The target was nucleoid-associated protein A2V71_04020, from Bacteria candidate phyla.

Target sequence: MFDKAKQLYGLQKKARAIQKELKETEVEAKAANGLVSVVFNGEQHIQEVLIDESLLKPENKRDLEKALQQCVAEAISRVQAIASEKMKAIAGDLNIPGM

Starting nanobody, numbered sequentially along the chain: QVQLVESGGGSVQAGGSLRLSCAASGRGSNRDAMAWFRQAPGKERENVAVISRNGNRTYYAESVKGRFTISRDNAKNTVYLQMNSLKPEDTAVYYCAASNRPVSSRGKPSDYDYWGQGTQVTVSS

Folding the sequences together gives this model.
């Protein structure tokens, strides 16, 4: 009876540790030959946007929009993969029978 | 390729203020994340403050939070550390460091590729 409660508490503790680790993990995605980059953390929160000044002209609007869309899509995809791997590791470590 | 020169160090009484400057030069130096580290005699080099490549994120060691402010002027390619309410335990050699990668709030020396020569700060009672 209390053995299940201890297992649940242990799972909650590990989940909080993984969330903290994800918050501290960062991914950088680049586009436009490195002239555009974004940084996301493992919780998919944007941390940084860098745009080279050469792109800050009206004639570059479309290229900048495409580069930003590409950067964001790539960063989110990579962060989701990292989060998935960490959750698989915690599930294996816990080995919770009968769940 | 990136060169960093610190200035503004000196001696001050406890409770006083100092402003450190770090002039950066070289290719790409205006896009680097910048940090201040310090090393007191007999201690390991420790991170004091970090400012991100675009200046929108700043991080501070708990021991200096609320007293120190990091800022940057990309037009002058210079990073500053405003140090207020100085204490004797702030006495150390202060180093400027740079990285062309995004850096988190954890500032390990291995995260930084370029270093200045350091400037002495001495805080007397």

All structures here, and every gain, loss or tie, were computed rather than measured.

The first step made two changes in the nanobody's CDR3, P102E and S104R. P102 had rested against the target's E28 and V39, while S104 had only grazed its E26. By the model, the variant was far more likely to bind, and it became the parent sequence. E102 formed a salt bridge with target R78 and a backbone-to-backbone hydrogen bond with E28, while R104 held E26 through both its backbone and its charge. Proline has no amide hydrogen to donate, so replacing it may have helped CDR3 pair with this target strand. Both new charges also found opposite partners, and the credit could not be divided between them.

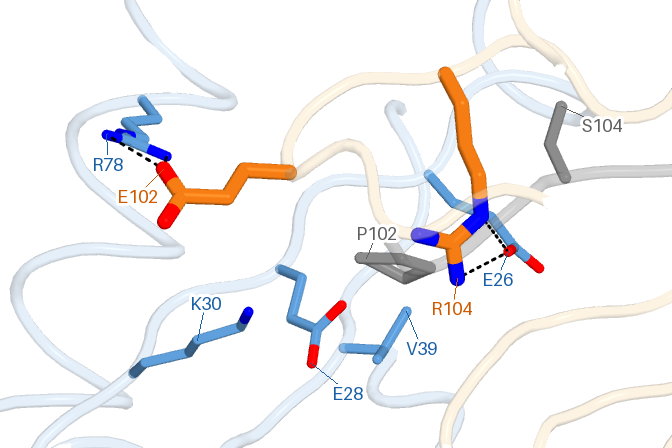
P102E and S104R near target E26, E28 and R78, with the old binder laid onto the new pose, old side chains in gray, new ones in orange and target residues in blue. Dashes in these pictures mark polar contacts in a single prediction; a bond that most other predictions lack is treated as absent in the text.

Step 2 changed the same positions with E102L and R104P, replacing the residues that bonded to the target's E28, R78 and E26. The model rated this variant far less likely to bind. It could not be placed reliably on the target, so its contacts were unknown. Neither leucine nor proline can form a salt bridge, and a proline at 104 may also have disrupted the backbone pairing.

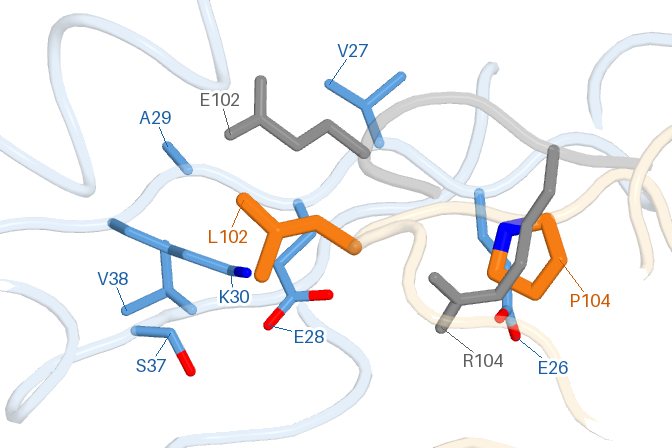
E102L and R104P laid onto the earlier design's pose, beside target E26, V27 and E28.

Step 3 moved to CDR2 with S52R and R57Y. The binder's S52 had lightly brushed target E48, and R57 had lain against target Q47 and hydrogen-bonded to its backbone. Binding became less likely in the model. R52 reached the target's E26, E28 and E48 with salt bridges and touched V39, while Y57 leaned on Q47 and E48 without the hydrogen bond. Losing that bond, or fitting a long arginine where a serine had been, may have outweighed the added charge pairs.

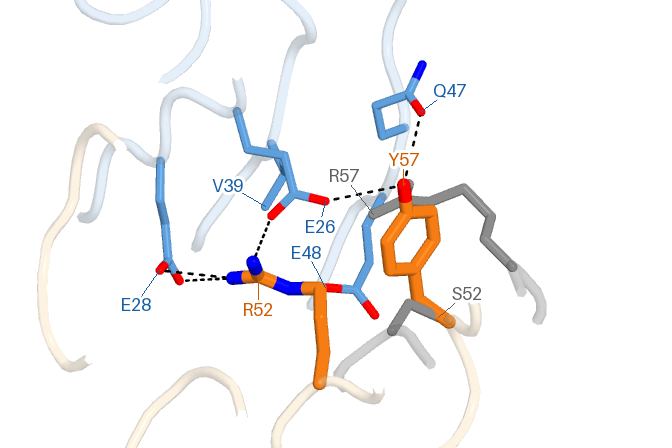
S52R and R57Y with target E26, E28, V39, Q47 and E48.

Step 4 tried R53H and N54L, also in CDR2. R53 had formed a salt bridge with target E28, both residues had hydrogen-bonded to E48, and both had touched L50. The result was far less likely to bind, by the model. H53 made only a hydrogen bond to E28, and L54 kept only the contact with L50. The loop had lost these bonds to E48, which suggested that nonpolar contact with L50 could not stand in for its polar interactions.

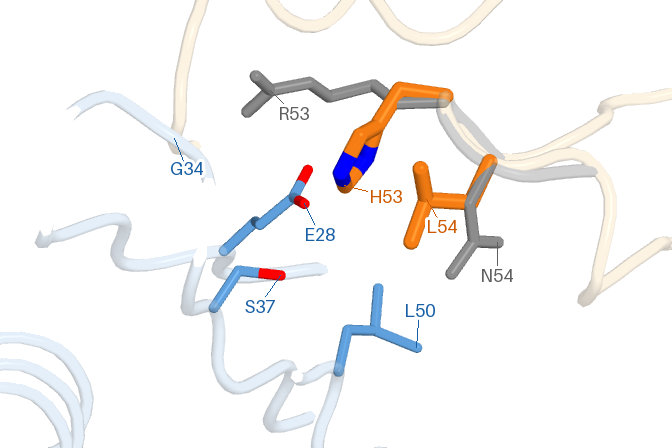
R53H and N54L near target E28 and L50, with the old binder laid onto the new pose.

Step 5 combined R31G, S52K, R53S and E102D across all three CDRs. In the parent sequence, R31 paired with target D52, binder S52 skimmed E48, R53 engaged E28, E48 and L50, and E102 bonded to E28 and R78. The model judged binding far less likely and gave no dependable arrangement for the complex. Removing arginines from an acidic surface was a plausible cause, as was aspartate's shorter reach toward R78, but the changes could not be separated.

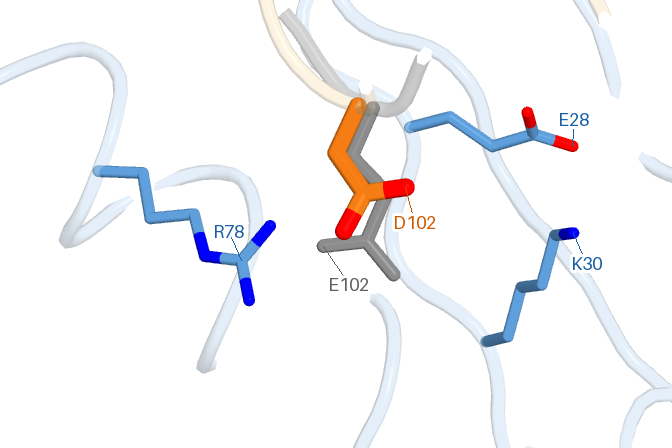
E102D with target E28, K30 and R78.

In step 6, S52R, R53Y and N54Y went into CDR2 and R106N into CDR3. The old CDR2 residues had contacted the target's E28, E48 and L50, while R106 had bonded to the backbone of K23 and E24 and lain along E24 and E26. This variant was far less likely to bind, according to the model, and its position on the target was uncertain. Three bulky neighbors may have crowded CDR2, and two existing arginines had been removed from beside target glutamates.

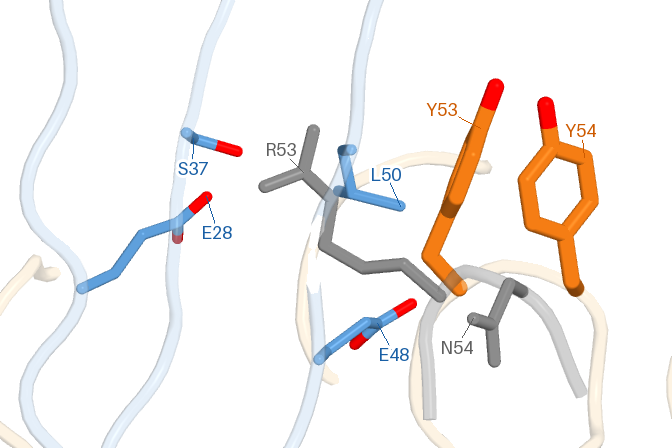
R53Y and N54Y with target E28, S37, E48 and L50.

Step 7 introduced N30S in CDR1 and G107Y in CDR3, where neither old residue had kept steady contact with the target. The model found the variant more likely to bind, and both changes entered the parent sequence. Y107 settled against E24 at the end of a target helix, binder R57 gained a hydrogen bond to the backbone of target I46, and S30 stayed clear. The ring covering part of the glutamate side chain was the more obvious explanation, although it was not tested alone.

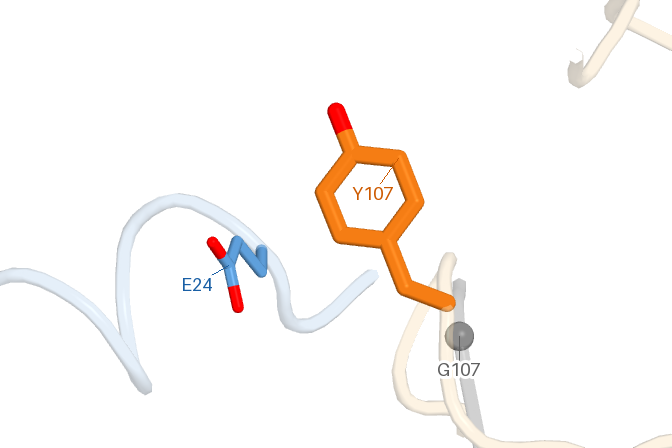
G107Y beside target E24.

Step 8 paired S52R with Y107V. By now the binder's S52 was hydrogen-bonded to target E48, and Y107 rested on E24. By the model, the chance of binding fell. V107 still touched E24, and R52 formed salt bridges with E26 and E48. However, binder R53 and N54 lost their backbone hydrogen bonds to E48, and R31 lost its salt bridge with target D52. The arginine may have nudged CDR2 out of place, and valine also offered less surface than tyrosine.

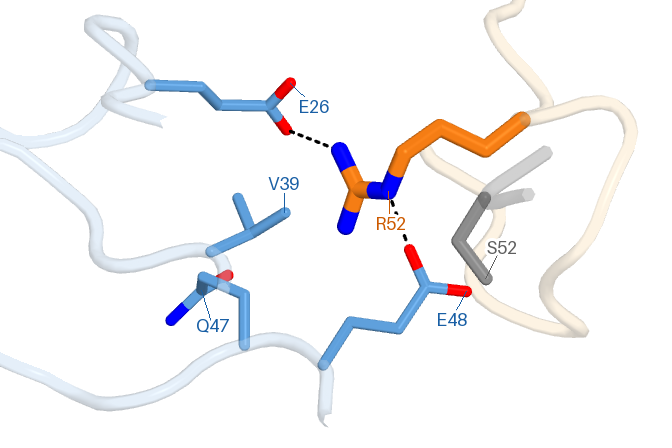
S52R with target E26, V39, Q47 and E48.

Step 9 made R104I and S105L in CDR3. R104 had bonded to the backbone of target E26 and formed salt bridges with E26 and E28, whereas S105 had just reached E24 and T25. The variant came out less likely to bind in the model. I104 preserved the backbone bond but lost the salt bridges, and L105 gained contact with E21 and E24. The missing positive charge probably cost more than any benefit from the leucine.

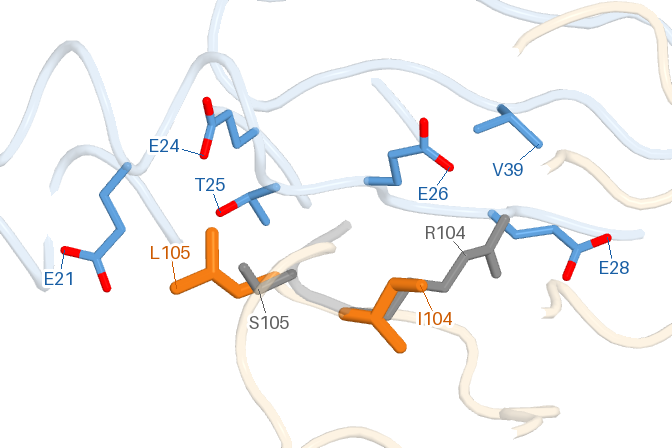
R104I and S105L with target E21, E24, T25, E26 and E28.

Step 10 combined S52R with R104Y, replacing the serine bonded to target E48 and the arginine paired with E26 and E28. The model made this variant far less likely to bind. Y104 kept the backbone bond, lay against E26 and added a hydrogen bond to it. R52 formed salt bridges with E26, E28 and E48, but binder R53 lost its hold on E48 and L50. An arginine reaching these glutamates from position 52 apparently could not substitute for one at 104.

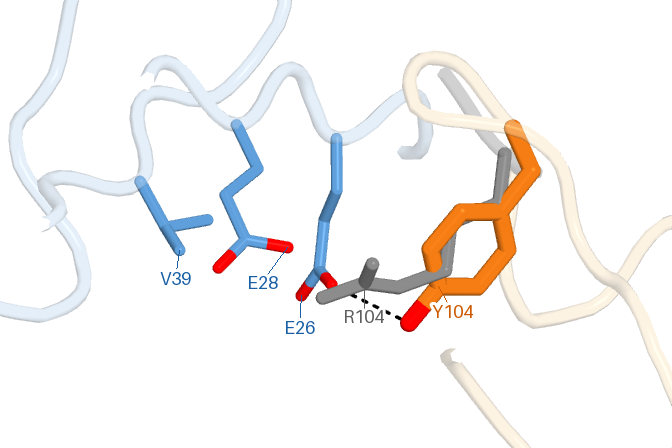
R104Y with target E26, E28 and V39.

Step 11 rewrote much of CDR3 with E102H, V103K, R106H and Y107K. E102 had bonded to the target's E28 and R78, V103 had nestled against V27 and I82, R106 had held E24 and E26, and Y107 had covered E24. Binding was far less likely, by the model. The nanobody shifted on the target, H102 contacted E26 and V39 instead, and the other new residues found no lasting partners. Lysine was probably a poor match for the hydrophobic V27 and I82, though the lost salt bridges could equally have been responsible.

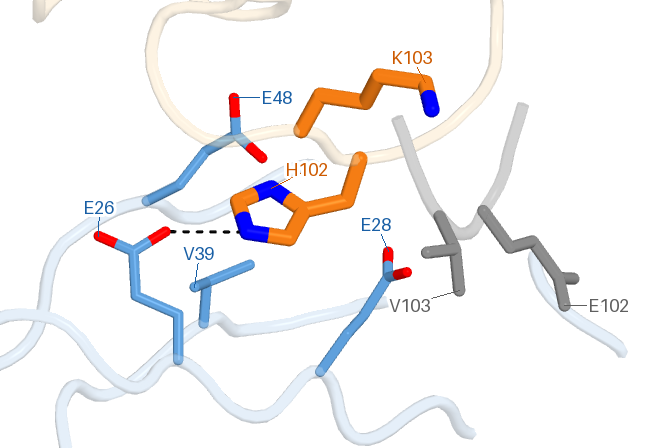
E102H and V103K near target E26, E28, V39 and E48, with the old binder laid onto the new pose.

Step 12 brought D32F and A33L into CDR1, and S105V and S110E into CDR3. Only S105 had touched the target, faintly, at E24 and T25. The model rated the variant more likely to bind, and all four changes were carried into the parent sequence. V105 fitted against E21, E24 and T25, while binder R106 and K108 gained salt bridges with E24 and E21, respectively. L33 only grazed E26, and F32 and E110 made no steady contact. Valine, which favors an extended backbone, may have seated CDR3 better, but the other changes could have helped indirectly.

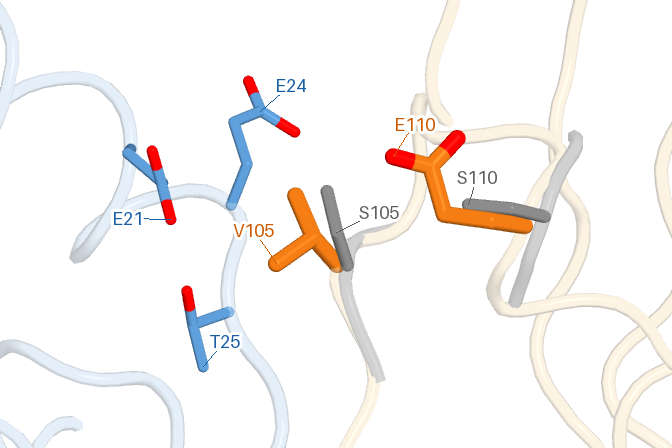
S105V and S110E, with target E21, E24 and T25.

Step 13 tested N56R in CDR2 and D111S in CDR3, replacing residues with no steady target contact. In the model, the variant was about as likely to bind as the parent sequence, which was retained. Neither new residue engaged the target. Making the nanobody more positive seemed to do little when the altered side chains had no partners.

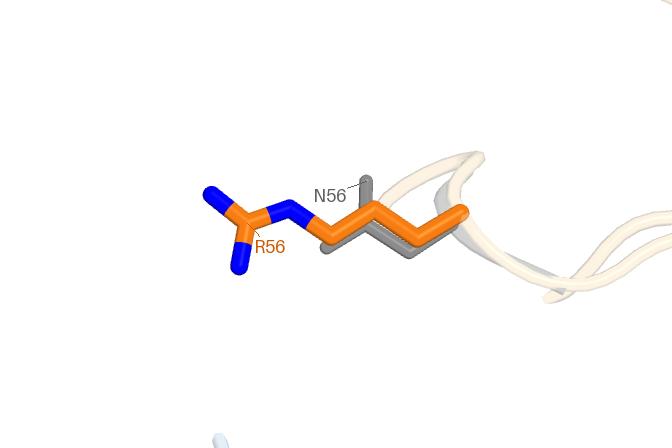
N56R, with no target residue close enough to be drawn.

Step 14 repeated D111S alongside N100P, at another CDR3 position that had stood clear of the target. The modelled likelihood of binding was essentially unchanged, and the pair was not kept. P100 and S111 also stayed out of contact, and the loop appeared to tolerate proline this far from its paired stretch.

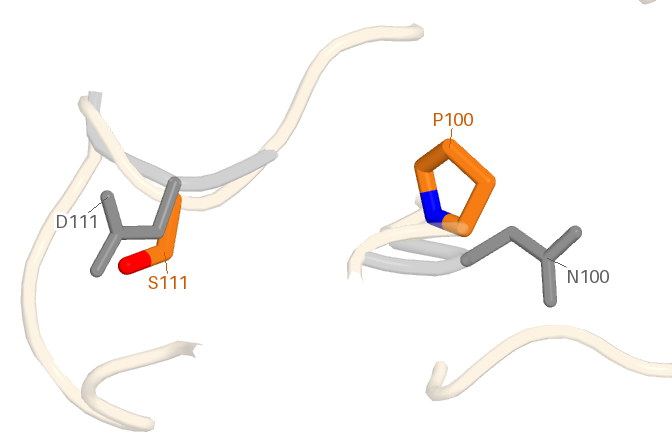
N100P and D111S, with no target residue close enough to be drawn.

Step 15 made R104H and V105I. R104 had paired with the target's E26 and E28, and V105 had sat against E21, E24 and T25. By the model, this design was less likely to bind. I105 touched the same residues as valine. H104 kept the backbone bond and hydrogen-bonded to E26 but made no salt bridges, and binder K108 lost its pairing with E21. Histidine is shorter than arginine and mostly uncharged at neutral pH, so the result again pointed toward a need for charge at 104.

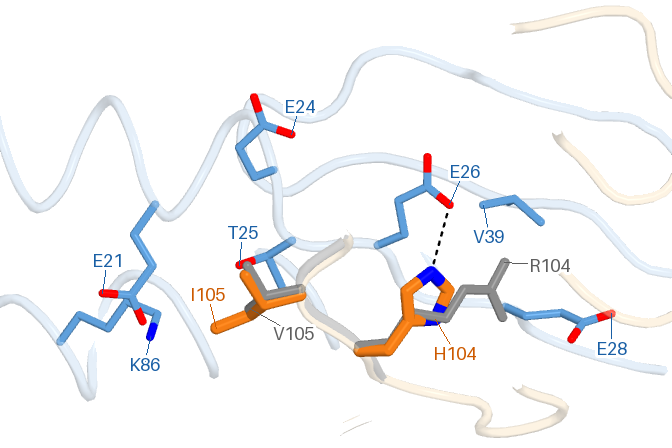
R104H and V105I with target E21, E24, T25, E26 and E28.

Step 16 combined G28T in the binder's CDR1 with N100P. Neither original residue had made steady contact with the target. The model left the chance of binding about where it was, so the parent sequence stood. T28 and P100 remained off the interface, and although binder N54 lost a hydrogen bond to target E48, this had no evident cost.

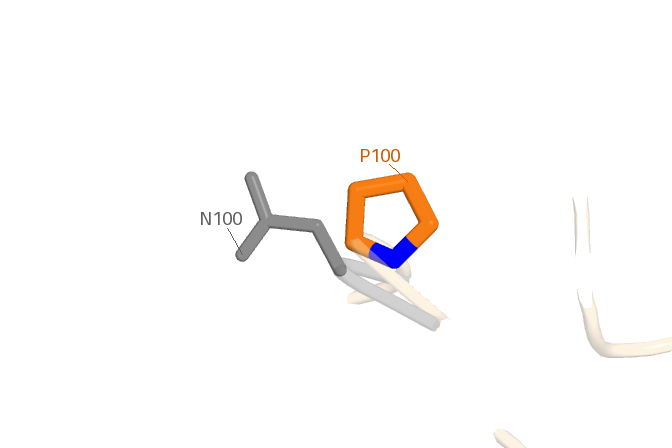
N100P, with no target residue close enough to be drawn.

Step 17 made R57S and Y59R in CDR2, with R104H and Y107K in CDR3. R57 had bonded to the backbone of the target's I46 and Q47, Y59 to Q47, and R104 to E26 and E28, while Y107 had rested on E24. The variant was far less likely to bind, by the model. R59 kept a hydrogen bond to Q47, but S57 fell out of contact, H104 again lacked salt bridges, and K107 scarcely reached E24. Weakening both loops together probably explained the size of the drop.

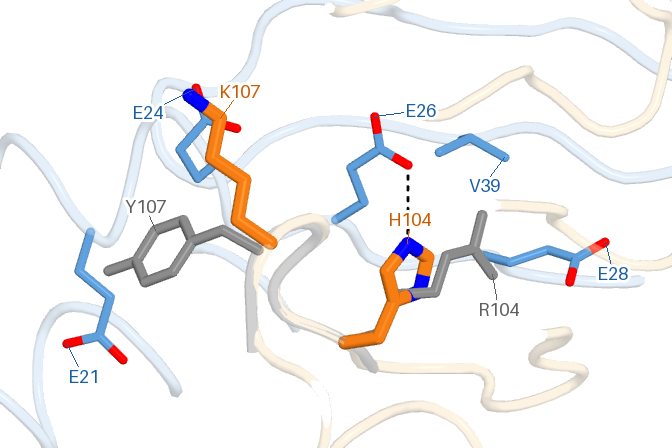
R104H and Y107K with target E21, E24, E26 and E28.

The best design overall was the parent sequence from step 12, carrying N30S, D32F, A33L, P102E, S104R, S105V, G107Y and S110E. The model placed it confidently and rated it far more likely to bind than the starting nanobody.

Final sequence: QVQLVESGGGSVQAGGSLRLSCAASGRGSSRFLMAWFRQAPGKERENVAVISRNGNRTYYAESVKGRFTISRDNAKNTVYLQMNSLKPEDTAVYYCAASNREVRVRYKPEDYDYWGQGTQVTVSS

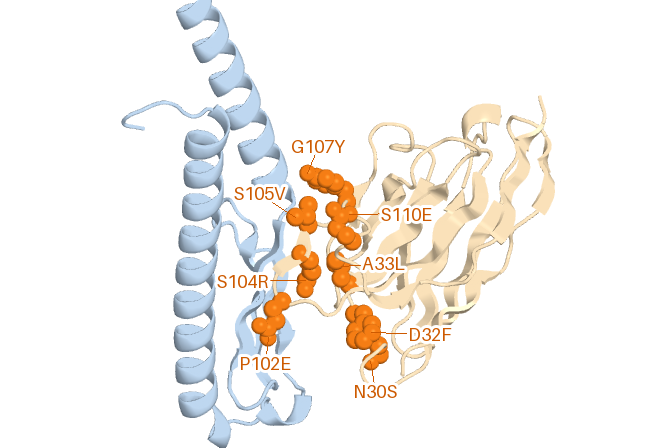
The whole final complex, with the target in pale blue, the binder in pale orange and side chains that differ from the start as orange spheres.

The predictions favored a CDR3 that ran along target residues 24 to 28, pairing backbone to backbone through binder positions 102, 104 and 106. Its preferred side chains were glutamate at 102 for target R78, valine at 103 for V27 and I82, and arginine at 104 for E26 and E28. Further along, valine at 105 and tyrosine at 107 covered the end of the helix around E24, while R106 and K108 paired with its glutamates. In CDR2, the model favored a small S52 and a polar N54 at target E48, R53 at E28, and R57 and Y59 at Q47.

The predictions argued against replacing R104, altering E102, stripping the polar contacts from 53, 54 and 57, or putting a long basic residue at 52. Every variant that did so fared worse, although each also carried other changes. On this acidic surface, positive charge appeared useful where it met a glutamate without disturbing the surrounding backbone bonds, and extra salt bridges alone did not ensure better predicted binding.